The starting design is a 65-residue helical minibinder that lays its first and third helices against an ArsR family transcriptional regulator from Oryzomicrobium.

Target: MGGALQNTSPALGATGFNDAEIERTARVFQAIAHPLRLSIVCVLAEGEACVQDILASLRQCGVHTSQPNISQHLAMLYDRGILASRKEANRVIYGVRDTRLLDFMGLMRDVYCP

Starting binder: MSKKKEKKIRRALRRFAEILEKIVEKYVHSEEAEEKFREFKKLLDEGADPKEVFDALWKFIMALS

Structure prediction before any mutation:
Amino acid sequence: MGGALQNTSPALGATGFNDAEIERTARVFQAIAHPLRLSIVCVLAEGEACVQDILASLRQCGVHTSQPNISQHLAMLYDRGILASRKEANRVIYGVRDTRLLDFMGLMRDVYCP
Amino acid sequence: MSKKKEKKIRRALRRFAEILEKIVEKYVHSEEAEEKFREFKKLLDEGADPKEVFDALWKFIMALS
């Protein structure tokens, strides 16, 4: 099985998507196929935020959860490379790292929030 | 929604549909997920309201979990 993949190297410049890109994109969409993770990404698509800001934004939209639960999902998204983080004073600031996901979230906002 | 904005949204949905089709062909073996993708593509091709098309897209995405 592995040898067949080596023997079938893609042609130069033949397609717009290679196998690794397709697989990575599938995993990104699978990661946001969860109501709370989607809601978190929706908040972060509008701008970077810390856990407390995310929780406040979700509560304003009627999504009721806990800070530990949000932190758990943030860690998962960070570990998968979907989010980036930086330390600012005593807080961790999260933002969406994956630019394709940012484009998708922008499209969603344009559709639902005209 | 302006006609100009709607046209831009449909163009973006078709771009996403291109890579999603490859994902379905290569990595999706769930009959449910395949059915959801077909419904999304049908609505997109028919020119359904962008909100309706995006709702169908979300049903497909949730089937990937």

Both binder helices meet a largely hydrophobic surface formed by the target's Phe29, Phe104, Leu107 and Val111. On either side, the binder's Lys5 and Lys26 form salt bridges with the target's Asp110 and Asp19, respectively. Plausible as they may look, all structures and binding effects here are computed, not measured.

The first candidate, Ile61Arg, is flagged as probably far looser than the starting design. The binder's Ile61 nestles against the target's Phe29, Ala33 and Phe104, whereas with arginine no reliable bound arrangement emerges. A long, charged side chain presumably cannot settle into this nonpolar site, and the edit is dropped.

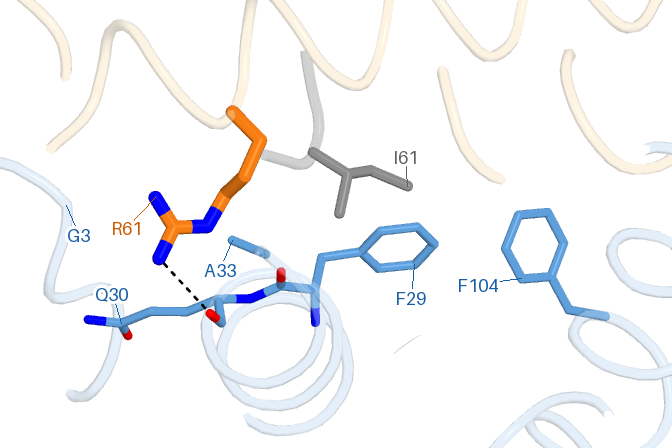
Ile61Arg near the target's Phe29, Ala33 and Phe104, with the old side chain gray, the new one orange and target residues blue. Each close-up shows one of several predicted models, with close polar atoms joined by dashes; the description keeps to bonds found in a majority of the models.

In this binder, Phe16Tyr is predicted to boost binding. The ring still lies against the target's Phe29, Phe104 and Leu107 but leaves Arg100 and Asp103, while the binder's Met1 and Met62 pick up the target's Pro114 and His34. The added hydroxyl shows no hydrogen bond to the target, so the gain has no obvious local cause. This candidate becomes the working design.

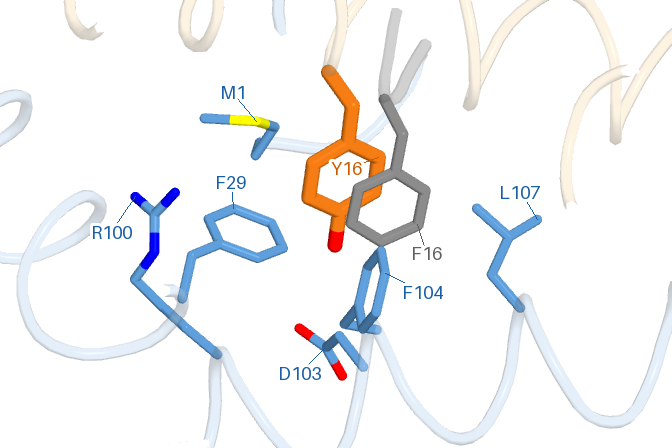
Phe16Tyr among the target's Phe29, Arg100, Asp103, Phe104 and Leu107.

Given Ile9Gln, we would expect diminished binding. Isoleucine rests on the target's Leu107, Asp110 and Val111. Glutamine keeps Val111 and hydrogen-bonds to both the side chain and backbone of Asp110, but loses Leu107. The new polar bonds apparently do not repay the lost hydrophobic contact, so Ile9 stays.

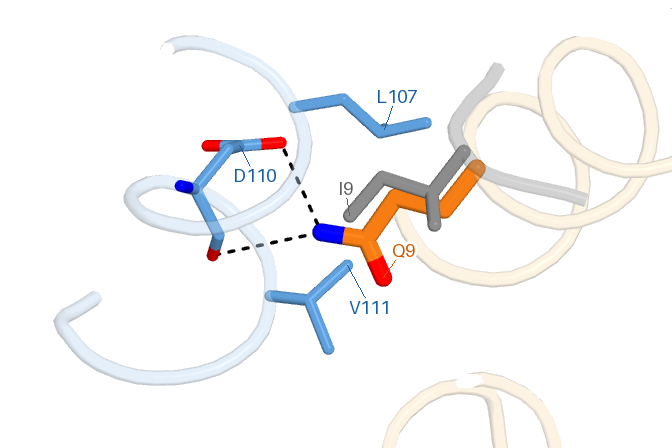
Ile9Gln beside the target's Leu107, Asp110 and Val111.

Think of Lys5Gln as a neutral edit for predicted binding. The salt bridge to the target's Asp110 gives way to a glancing contact. Charge pairs at an interface's edge compete with water and often add little, which may be the case here. The working design keeps Lys5.

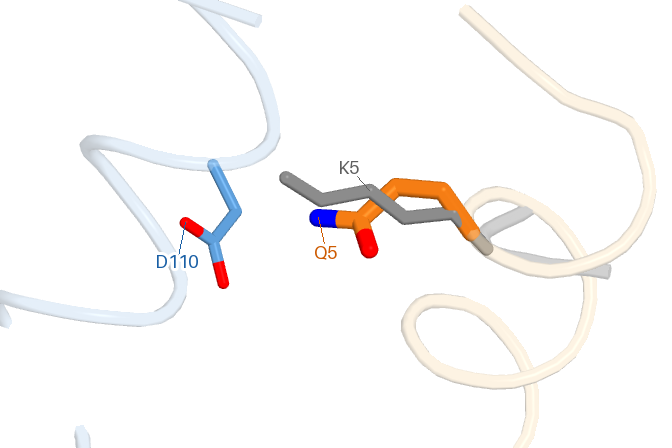
Lys5Gln next to the target's Asp110.

Lys26Glu with Tyr27Phe is flagged as probably looser than the working design. Glutamate gives up the salt bridge to the target's Asp19 and finds no lasting partner. Phenylalanine leaves the tyrosine's place on the target's Ile22, Glu23 and Ala26, only grazing Leu5 and Gln6. Either charge repulsion or the displaced ring could be responsible, and neither edit is kept.

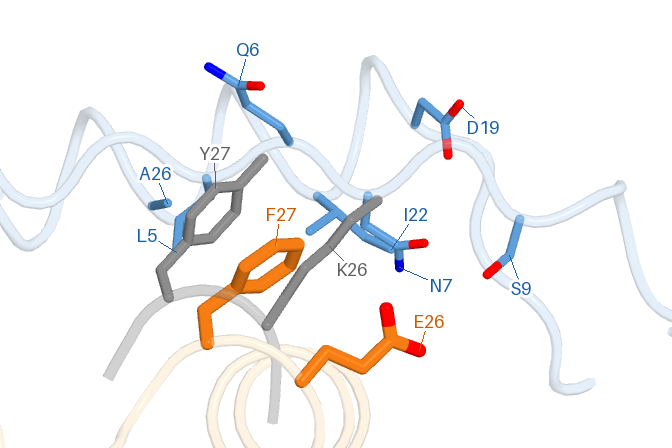
Lys26Glu and Tyr27Phe with the target's Leu5, Gln6, Asp19, Ile22 and Ala26.

Here, Ile9Ala is predicted to reduce binding sharply. Alanine scarcely reaches the target's Leu107 and Val111, and the binder's Lys5 loses its hold on Asp110. Together with the milder loss for glutamine, this suggests that position 9 needs both bulk and nonpolar character. Isoleucine remains.

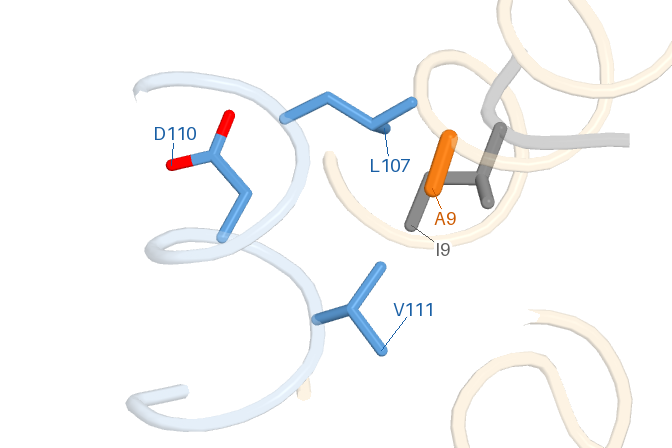
Ile9Ala facing the target's Leu107, Asp110 and Val111.

With Ala12Val and Leu13His, the expectation is greatly diminished binding. Both positions still touch the target's Leu107, but the binder's Ile9 loses that contact, and its Asp55 loses a hydrogen bond to the backbone of the target's Tyr112. Valine might crowd the site, or polar histidine might sit poorly in it. The pair is discarded without telling us which.

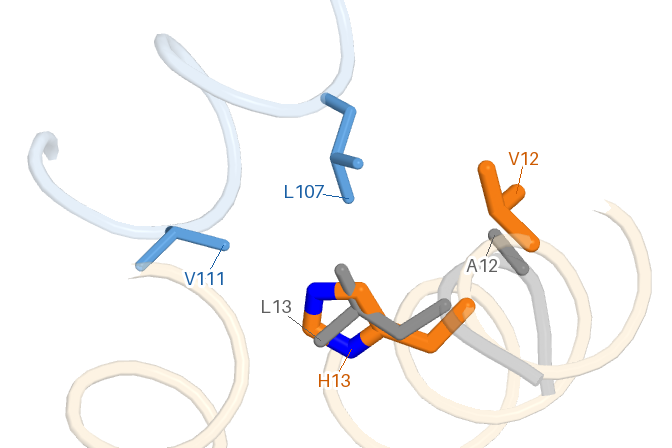
Ala12Val and Leu13His near the target's Leu107 and Val111.

Count Ile23Val with Ile61Asn as a predicted downgrade. Valine keeps the target's Thr25 and Ala26 and adds Ile22. Asparagine hydrogen-bonds to the backbone of the target's Phe29 but loses Phe104, as does the binder's Trp58. A polar residue at 61 is the likelier cause, given the arginine result, though the edits are not separated. Neither is carried forward.

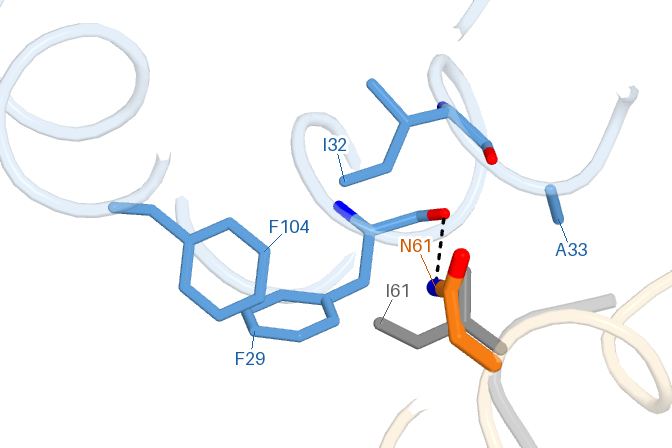
Ile61Asn among the target's Phe29, Ile32, Ala33 and Phe104.

Lys26Arg comes out as probably indistinguishable from the working design. Arginine preserves the positive charge and the salt bridge to the target's Asp19, and also leans on Ile22. That extra contact seems to be worth little, and lysine stays.

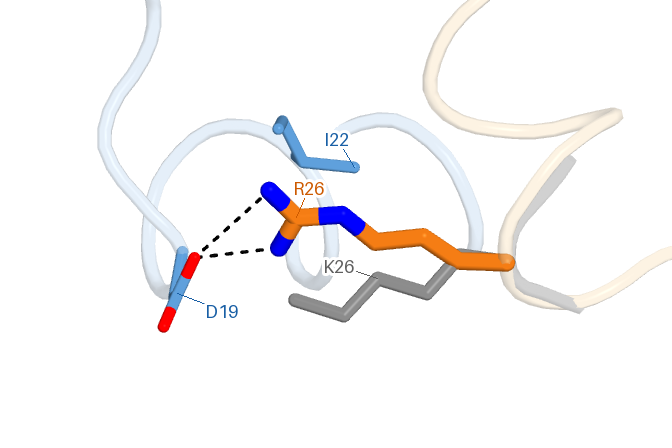
Lys26Arg with the target's Asp19 and Ile22.

In this binder, Phe54Leu with Leu57Gln is predicted to weaken binding severely. The binder's Phe54 spans the target's Phe104, Leu107, Met108, Val111 and Tyr112, while the smaller leucine misses Phe104 and Leu107. Glutamine at 57 still meets Phe104, but offers a polar amide to an aromatic ring. Both edits plausibly erode the hydrophobic center, and both are dropped.

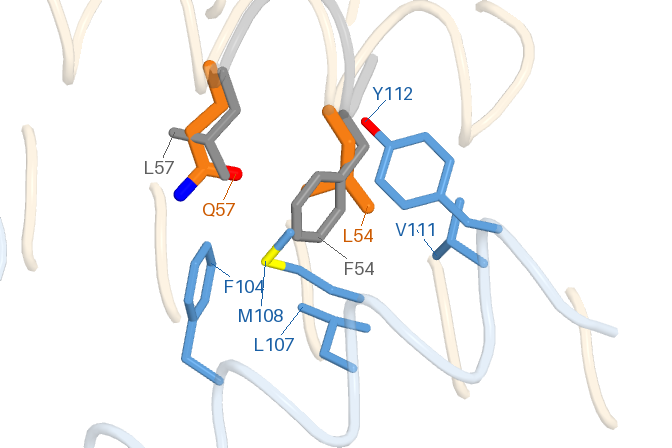
Phe54Leu and Leu57Gln against the target's Phe104, Leu107, Met108, Val111 and Tyr112.

Given Ile19Phe and Ile23Leu, we would expect much poorer binding. Phenylalanine touches the same target residues as before, Phe17, Ile22 and Thr25, while leucine keeps Ala26 and trades Thr25 for Ile22. These modest shifts hardly explain so large a drop. Since both positions stay hydrophobic, shape may be the issue. The two isoleucines remain.

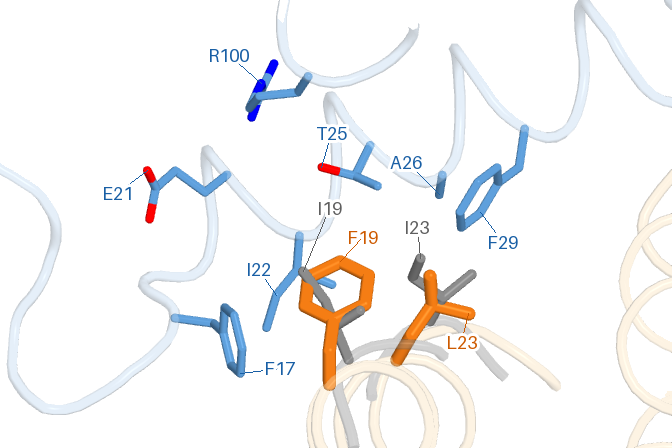
Ile19Phe and Ile23Leu beside the target's Phe17, Ile22, Thr25 and Ala26.

Think of Phe54Met as neutral in the prediction. Methionine loses the target's Phe104 but still reaches Leu107, Met108, Val111 and Tyr112. A long, flexible, nonpolar side chain can apparently stand in for the ring, so losing Phe104 from this position is unlikely to explain the earlier leucine result by itself. The working design retains phenylalanine.

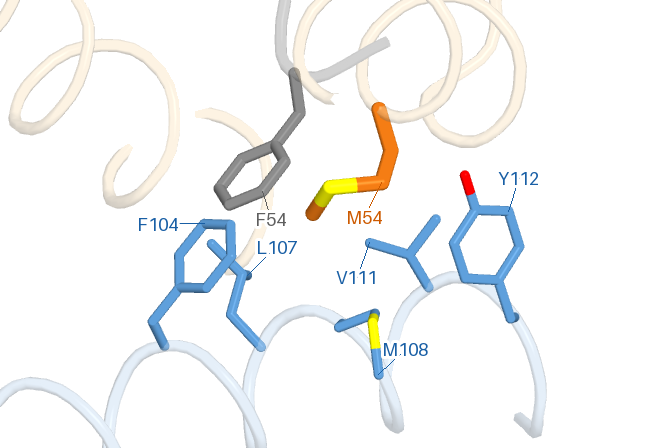
Phe54Met with the target's Phe104, Leu107, Met108, Val111 and Tyr112.

Arg11Ser with Lys26Thr is flagged as probably on a par with the working design. The binder's position 11 has no consistent target contact either way. Threonine forfeits the salt bridge to the target's Asp19 and merely brushes Gln6, suggesting that the bridge is dispensable. Neither edit is adopted.

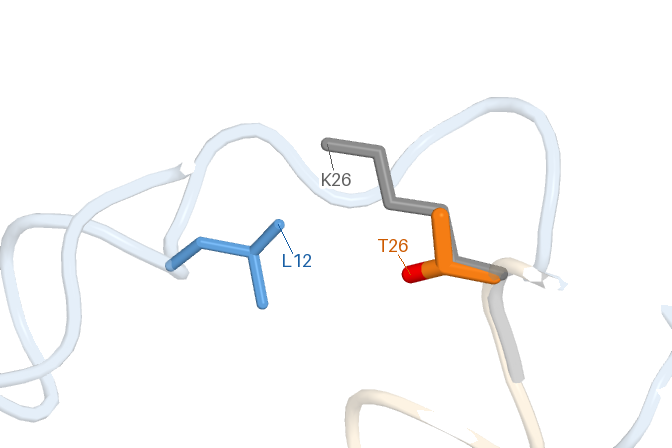
Lys26Thr with the target's Leu12, showing the old binder superimposed on the new pose.

Here, Trp58Met with Met62Phe is predicted to strengthen binding. Methionine at 58 keeps the target's Phe104 and Met108 but releases Ile32, Leu38 and Tyr112. Phenylalanine at 62 keeps Ala33 and Leu38 and exchanges His34 for Pro35. Moving the aromatic bulk one helical turn along may fit this surface better, although neither edit can be credited alone. Both join Tyr16 in the working design.

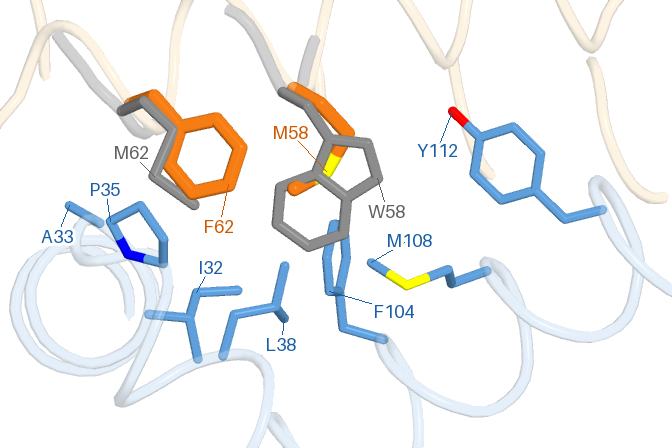
Trp58Met and Met62Phe near the target's Ala33, Pro35, Leu38, Phe104 and Met108.

With Ala12Glu, the expectation is unaltered binding. Glutamate touches the target's Leu107 as alanine does, perhaps through its nonpolar stem with the charge left in water. This tolerance casts suspicion on Leu13His in the earlier pair, though branched valine could pose its own problem. Alanine stays.

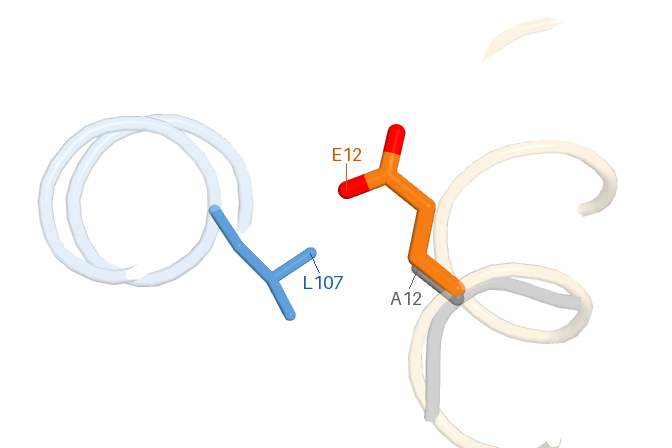
Ala12Glu next to the target's Leu107.

Count Lys22Leu as neutral for predicted binding. Both side chains lie against the target's Phe17 and Ile22. Lysine's hydrocarbon stem probably already supplies what leucine offers, and the edit is not kept.

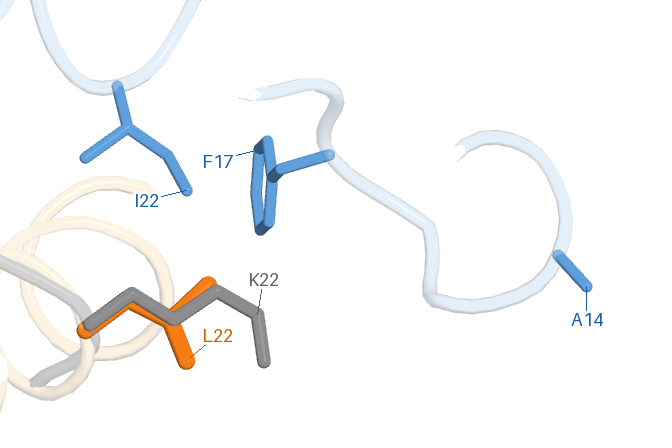
Lys22Leu beside the target's Phe17 and Ile22.

Lys26Gln is flagged as probably no different from the working design. Glutamine only skims the target's Asp19 and Ile22, again suggesting that the salt bridge adds little. The earlier loss with Lys26Glu and Tyr27Phe therefore more likely reflects the negative charge or the change at 27. Lysine stays.

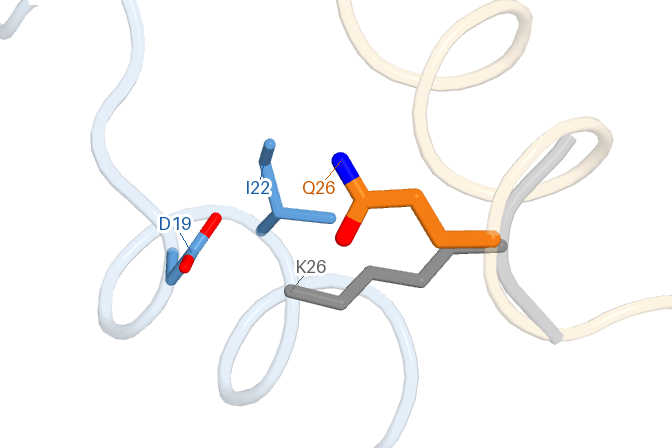
Lys26Gln near the target's Asp19 and Ile22.

The best design overall carries Phe16Tyr, Trp58Met and Met62Phe. It has a confidently modelled interface and is predicted to bind far better than the starting design.

Final binder: MSKKKEKKIRRALRRYAEILEKIVEKYVHSEEAEEKFREFKKLLDEGADPKEVFDALMKFIFALS

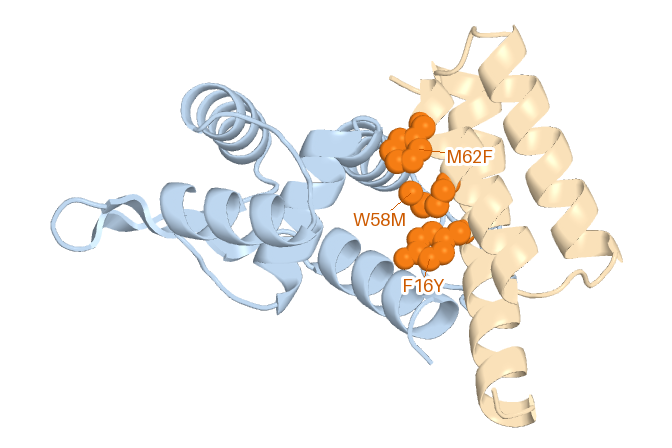
The whole final complex, with the target pale blue, the binder pale orange and the side chains that differ from the start as orange spheres.

For this target, the predictions favor well-fitted hydrophobic coverage of the surface from Phe29 and Ala33 across to Phe104, Leu107 and Val111. On the binder's first helix, that means a substantial nonpolar residue such as isoleucine at 9, and tyrosine over phenylalanine at 16. On its third helix, it means phenylalanine or methionine at 54, isoleucine at 61, and methionine at 58 paired with phenylalanine at 62. The binder's Leu13, Ile19, Ile23, Tyr27 and Leu57 are prudent to keep, although the evidence comes only from paired edits.

The binder's positions 5, 11, 12, 22 and 26 look more forgiving, and neither starting salt bridge appears essential. The predictions argue against shrinking position 9, putting charge at 61, or trading nonpolar contact at either site for a new hydrogen bond.